# Changes to a helical minibinder against an SRPBCC domain protein

The binder covered a surface formed by a helix near the target's C-terminus and several nearby loops, rich in leucine and aromatic side chains. The target was an SRPBCC domain-containing protein from Bacillota, and the binder was a 64-residue minibinder. Every structure and effect on binding described here was predicted by computation, not measured.

Target sequence: MDLIYEFFIHGEPEQIWNVIVSGQETKKVYFGSEIQSTFEIGSPVKYVGPGLDGPSTVHIHGKVLKYEPLKTFVHSYKGGNAYLGGDPRHKESRVSYTLDLIGSCTKLTLIHDHWSEGDPSYESTKKGWWMLLSSIKSLVETGKPLDFSLGLLHDYTE

Starting binder sequence: MSKEEVKEKMEFLVEIAREYGNQSFVFVAMIILDDLRKKLPKEEFKEFVEELVRRYEEVIKEQQ

Co-folded model of the target and the binder:
Amino acid sequence: MDLIYEFFIHGEPEQIWNVIVSGQETKKVYFGSEIQSTFEIGSPVKYVGPGLDGPSTVHIHGKVLKYEPLKTFVHSYKGGNAYLGGDPRHKESRVSYTLDLIGSCTKLTLIHDHWSEGDPSYESTKKGWWMLLSSIKSLVETGKPLDFSLGLLHDYTE
Amino acid sequence: MSKEEVKEKMEFLVEIAREYGNQSFVFVAMIILDDLRKKLPKEEFKEFVEELVRRYEEVIKEQQ
Repeated sequence: MDLIYEFFIHGEPEQIWNVIVSGQETKKVYFGSEIQSTFEIGSPVKYVGPGLDGPSTVHIHGKVLKYEPLKTFVHSYKGGNAYLGGDPRHKESRVSYTLDLIGSCTKLTLIHDHWSEGDPSYESTKKGWWMLLSSIKSLVETGKPLDFSLGLLHDYTE
Repeated sequence: MSKEEVKEKMEFLVEIAREYGNQSFVFVAMIILDDLRKKLPKEEFKEFVEELVRRYEEVIKEQQ
């Protein structure tokens, strides 16, 4: 089942776009991961940060499928082995970001589709997008990302 | 899973929090804790999480 999110953010499209495509900004909201890409169609996309394979673990990788600055970014999406242990049910999927200026705010639409059946990462990814997109909204509107760390730990104690 | 392996996971998580901050910590902690929950007896897992909370709170304090 496709994952579809619409967030309405007080900010200009340029502010939101910069958070999506700049490694220094994704580091603040993408769980410490920096996006690395030339954004040329067909070229690699990687999200890289500290993880099980060291400080430059590739957490997500894919290829650029569409790139229209300030409007649309689409890339394929697959979790790295450190994330999923090479589970054969986890296969390539697709992520699409779209920005629409609506009056005094910008709508950010995220679609994550082309899921393989039985993909073990589906539910955690669904939750992760809620956290990430909420953090983007906070970063753009207040200058600060959300900090989920202590809340996450508390959830595991119950 | 050996006691030494569990201790190594704790030290690794604390080091991630100290060196890279809360955003990296959240991601790595989720991966490691989900795995440990499957492999450890329930009481040992609870003790691990309680100790991790204490260690993480000290990291936060050191950085204020």

Binder helix 2 reached from target F31 and P50 to target Y156, while helix 3 lay along target L150, L153 and Y156. Each mutant was made from and compared with the template, meaning the best design so far. All changes were in the binder.

## N to K at position 22, R to K at position 37

Predicted affinity was lower with these two lysines in helix 2. K22 replaced a hydrogen bond to target D147 with a salt bridge, but K37 lost arginine's contact with target Y156. The backbone hydrogen bond from binder M30 to that tyrosine also disappeared. Neither change could be blamed individually, and both were dropped.

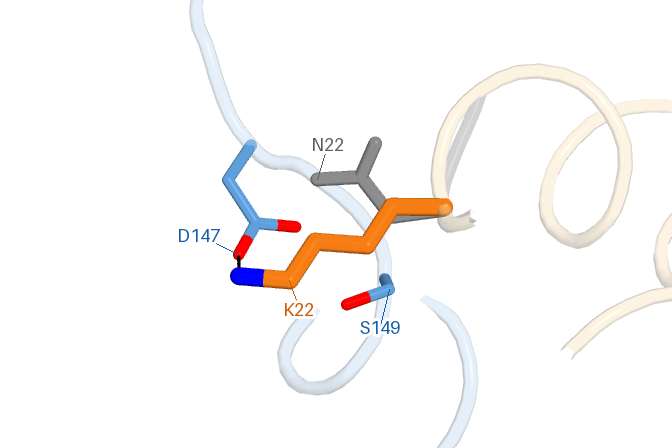
N to K at position 22 near target D147 and S149, with the old side chain gray, the new one orange and target residues blue. The close-ups each come from a single predicted structure, whose polar contacts are dashed; the description keeps to bonds found in a majority of the models.

## L to M at position 33, L to F at position 52

This pair was expected to reduce affinity greatly. Binder L33 had rested against target Y156, and binder L52 against target L153. The mutant could not be placed reliably on the target, so there were no new contacts to interpret.

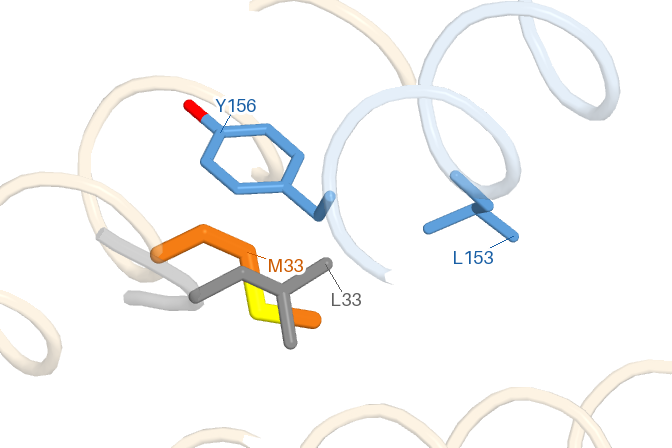
L to M at position 33, with target L153 and Y156.

## S to E at position 24, V to T at position 26

Together, these helix 2 changes were expected to enhance affinity, and the mutant became the template. E24 kept serine's contact with target P50 and also reached G32. T26 stayed against target F31, with less contact than valine at F148 and S149. Binder Q23 gained a hydrogen bond to the target F31 backbone, while binder N22 lost its bond to target D147. A closer fit to the loop may explain the pair's advantage.

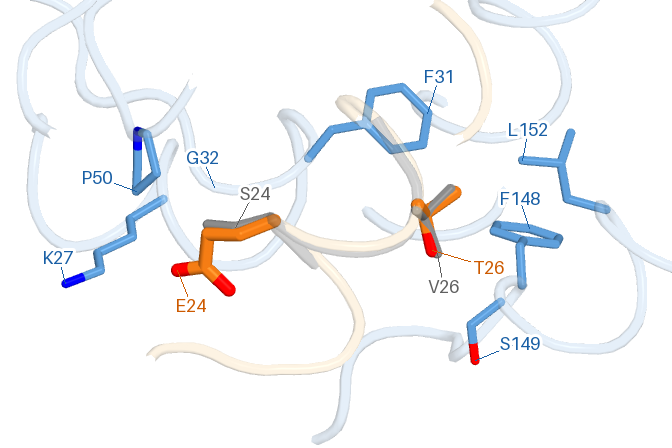
S to E at position 24 and V to T at position 26, with target F31, G32, P50 and S149.

## E to L at position 24

Leucine here was expected to hurt. It still touched target P50 but no longer G32, and binder Q23 lost its new bond to the target F31 backbone. Binder N22 regained its bond to target D147, which suggested that the loop contacts mattered more than that bond.

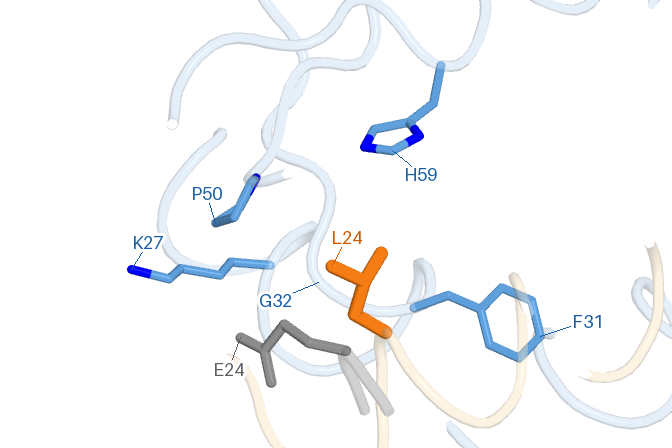
E to L at position 24, beside target F31, G32 and P50.

## L to Q at position 33

Predicted affinity was much lower with glutamine at this helix 2 position. Like leucine, it touched target Y156, but that tyrosine lost its hydrogen bond to the binder M30 backbone and its packing with binder D34. A polar amide was probably a poor support for the ring.

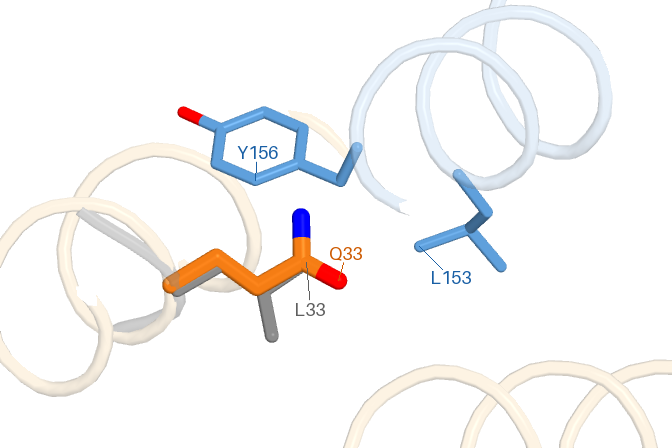
L to Q at position 33, near target L153 and Y156.

## Y to M at position 56

Replacing this helix 3 tyrosine with methionine was expected to hurt badly. Y56 had hydrogen-bonded to target S149 and lain against L150 and L153. Methionine only grazed those leucines, and the binder shifted on the target. The ring and its hydroxyl appeared to help hold the helix in place.

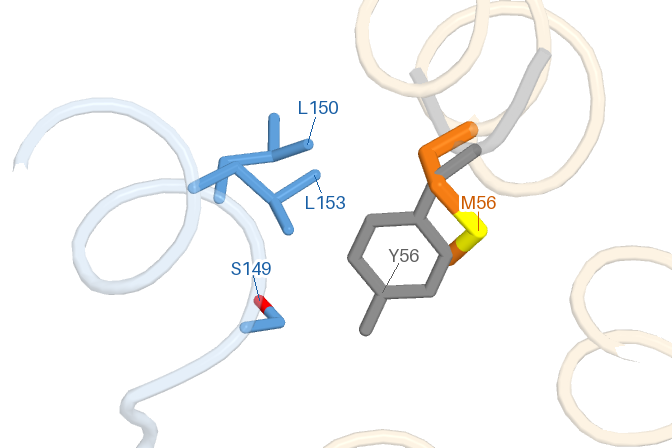
Y to M at position 56, with target S149, L150 and L153.

## S to T at position 2

Threonine in the N-terminal loop left predicted affinity essentially unchanged. Neither residue made lasting contact with the target, and the template kept serine.

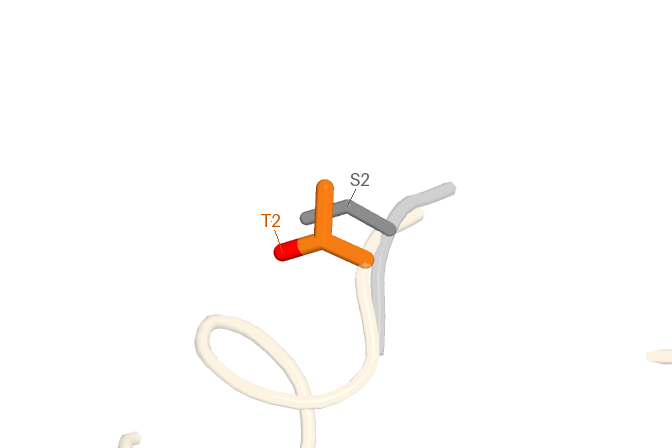
S to T at position 2, with no target residue close enough to draw.

## L to H at position 33

Histidine was expected to reduce affinity sharply. It stayed against target Y156, yet the tyrosine lost its hydrogen bonds to binder D34 and the M30 backbone, along with its contact with binder R37. As with glutamine, a more polar replacement seemed to unsettle the surrounding interactions.

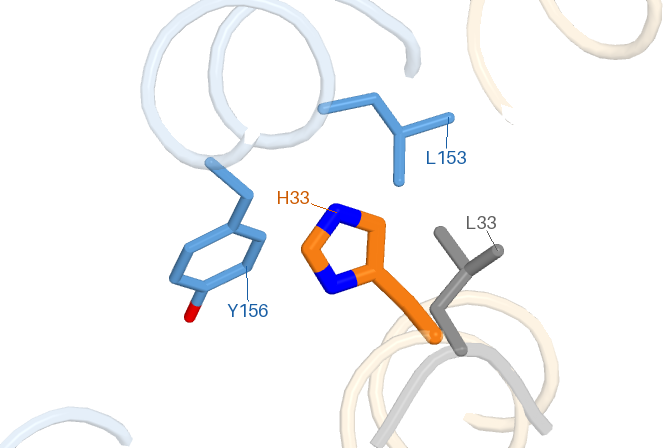
L to H at position 33, beside target L153 and Y156.

## M to W at position 30

Predicted affinity was higher with tryptophan, which was carried forward. Methionine, in the middle of helix 2, had contributed a backbone hydrogen bond to target Y156. The indole instead reached target S124, K127, G128, M131 and L152, and binder T26 gained a hydrogen bond to the target S149 backbone. Because glycine lacks a side chain, target G128 plausibly left room for a broad ring.

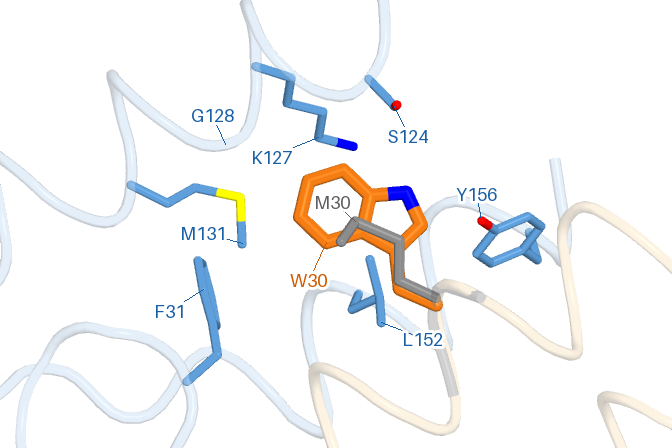
M to W at position 30, among target S124, K127, G128, M131 and L152.

## Y to R at position 20, F to V at position 27

The double change was expected to reduce affinity. Loop residue 20 still met target P50, and helix residue 27 still met target F31 and H59, but binder T26 lost its bond to the target S149 backbone. Giving up aromatic surface may have loosened the fit, though the contacts did not show which change was responsible.

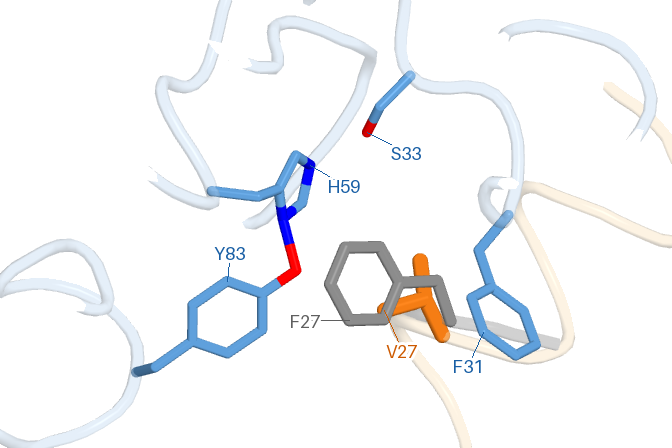
F to V at position 27, with target F31, S33, H59 and Y83.

## Q to V at position 23, W to L at position 30

With both side chains made smaller, predicted affinity was far lower. V23 touched target F31 but lost glutamine's contact with target K28 and its hydrogen bonds to the F31 and L146 backbones, which a valine side chain cannot form. Of tryptophan's partners, L30 retained only target L152. Either loss could have been costly.

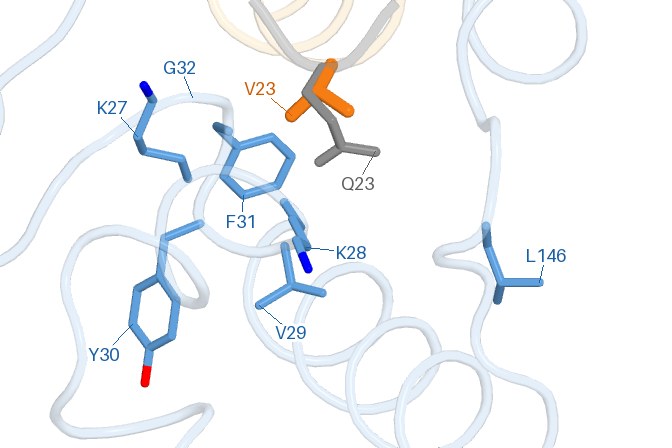
Q to V at position 23, near target K28, F31 and L146.

## W to F at position 30

Phenylalanine was expected to hurt. It kept contact with target S124 and L152 but fell short of K127, G128 and M131. Aromatic character alone appeared insufficient at a site that could accommodate the larger indole.

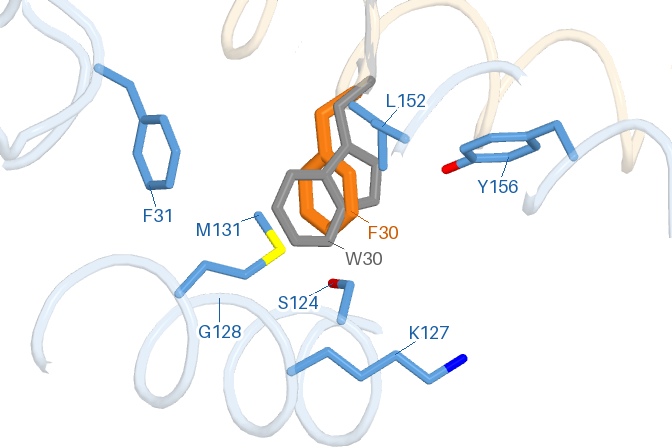
W to F at position 30, with target S124, K127, G128, M131 and L152.

## E to K at position 57

Reversing this helix 3 charge made no appreciable difference to predicted affinity. Lysine settled against target L150, which glutamate had only brushed. The added contact apparently counted for little, and the template kept E57.

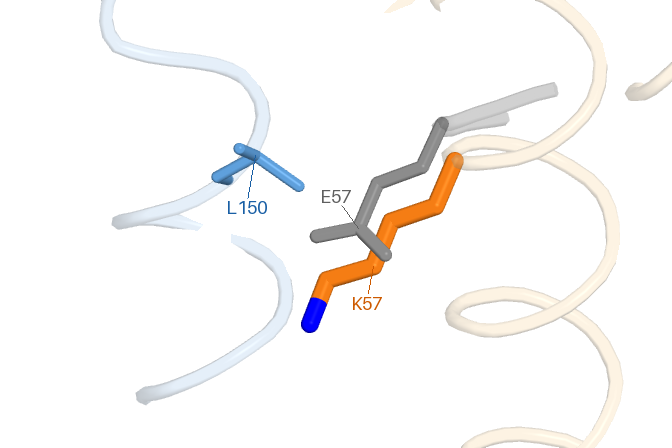
E to K at position 57, beside target L150.

## N to V at position 22

Valine near the start of helix 2 lowered predicted affinity. It touched target D147 as asparagine had, but binder T26 lost both its bond to the target S149 backbone and its contact with L152. The branched, nonpolar side chain may have altered how this end of the helix sat.

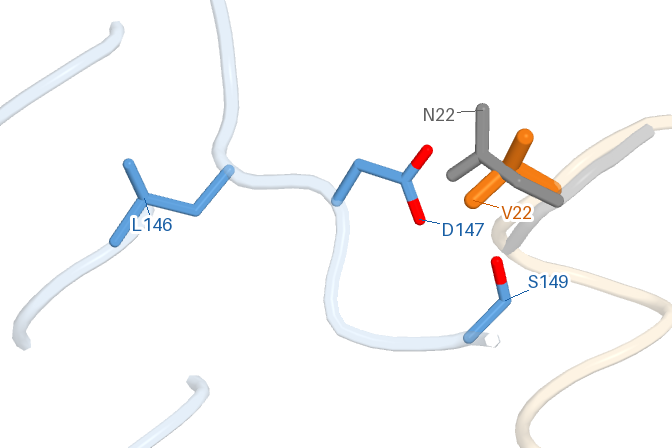
N to V at position 22, with target L146, D147 and S149.

## R to K at position 37

On its own, lysine at 37 was expected neither to help nor to hurt, and it was not kept. This time it preserved arginine's contact with target Y156. That pointed toward K22 as the cost in the first mutant, although the templates differed.

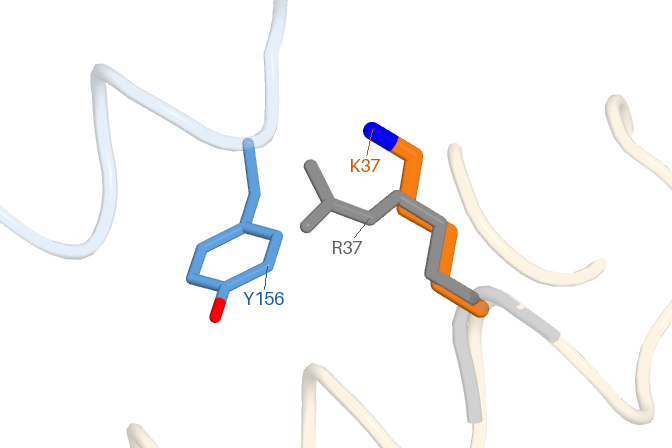
R to K at position 37, next to target Y156.

## L to V at position 33

Predicted affinity was lower with valine. It still reached target Y156, but binder T26 lost contact with target L152, and binder Y56 with target L153. The penalty was milder than for glutamine or histidine, suggesting that nonpolar character mattered here as well as leucine's length and shape.

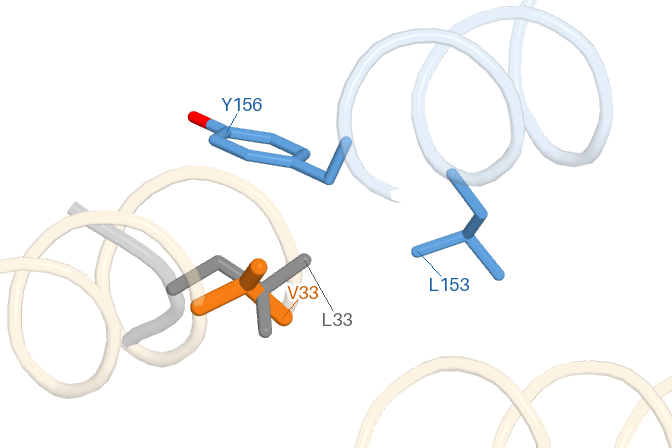
L to V at position 33, with target L153 and Y156.

## V to I at position 53

Isoleucine in helix 3 was expected to help, and it joined the template. It maintained valine's contact with target L153 and extended to H154. The extra carbon probably covered more of the target helix without crowding it.

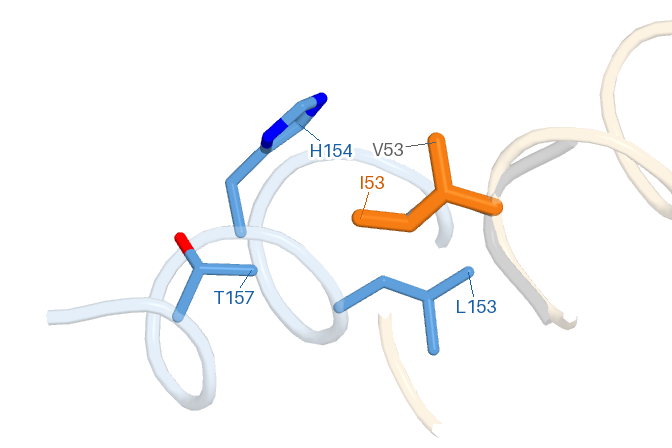
V to I at position 53, near target L153, H154 and T157.

## E to Y at position 24, V to I at position 28

These larger residues were together expected to reduce affinity. Y24 kept glutamate's contacts with target G32 and P50, reached target G49 and hydrogen-bonded to the G32 backbone. I28, like valine, only skimmed target P50 and G51. The contacts did not explain the decline.

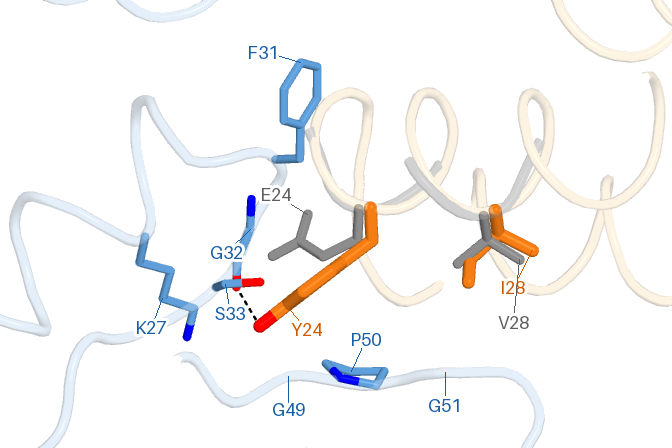
E to Y at position 24 and V to I at position 28, with target G32, G49, P50 and G51.

## F to L at position 12, V to F at position 49

Predicted affinity fell steeply for this pair. In helix 1, L12 leaned on target L52, which phenylalanine had hardly reached. In helix 3, F49 added target T157 to valine's contact with Y156. Other contacts formed too, but binder Q23 lost its contact with target K28 and its bond to the L146 backbone. The changes may have repositioned the binder at the expense of that anchor.

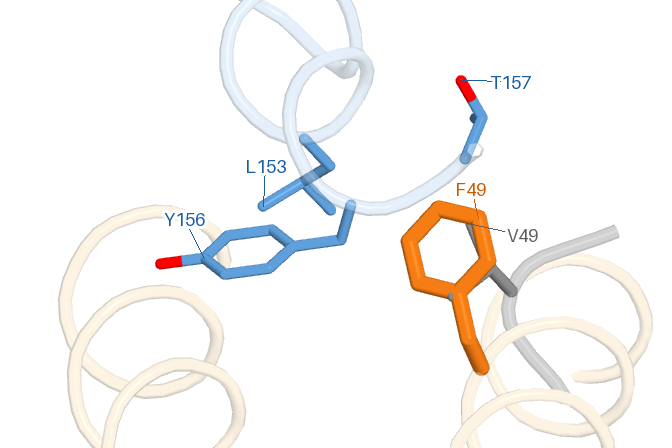
V to F at position 49, beside target L153, Y156 and T157.

## The final design and what the target favored

The best design carried S to E at position 24, V to T at position 26, M to W at position 30 and V to I at position 53. Its predicted affinity was far higher than that of the starting binder, and its interface was modelled with confidence.

Final binder sequence: MSKEEVKEKMEFLVEIAREYGNQEFTFVAWIILDDLRKKLPKEEFKEFVEELIRRYEEVIKEQQ

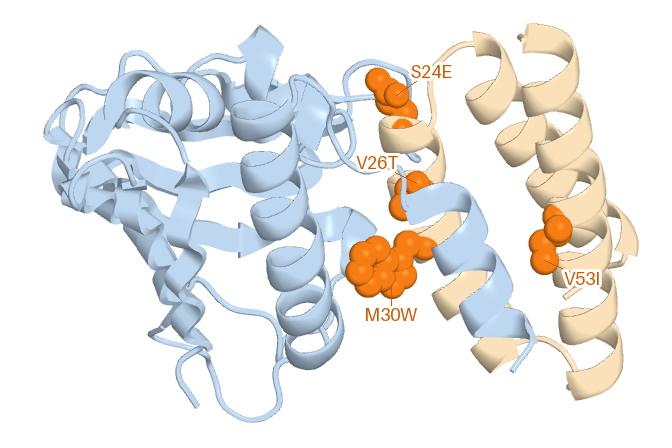
The whole final complex, with the target pale blue, the binder pale orange and the changed side chains as orange spheres.

The predictions favored large rings at two binder positions: tryptophan at 30, spanning target G128, M131 and L152, and tyrosine at 56, combining a hydrogen bond to target S149 with packing along L150 and L153. Aliphatic residues suited the rest of that target helix, with leucine at binder position 33 against target Y156 and isoleucine at 53 against target L153 and H154.

Near the start of binder helix 2, the predictions favored the polar set N22, Q23, E24 and T26, with Q23 and T26 bonding to the target backbone, although those two were changed only alongside other positions. Binder positions 2, 37 and 57 tolerated the single changes tried.

The predictions argued against polar or shorter residues at 33, smaller replacements for W30, methionine at 56, valine at 22 and leucine at 24. Added contacts alone did not ensure higher predicted affinity, and several unfavorable changes kept their own target partner while disturbing hydrogen bonds elsewhere in the interface.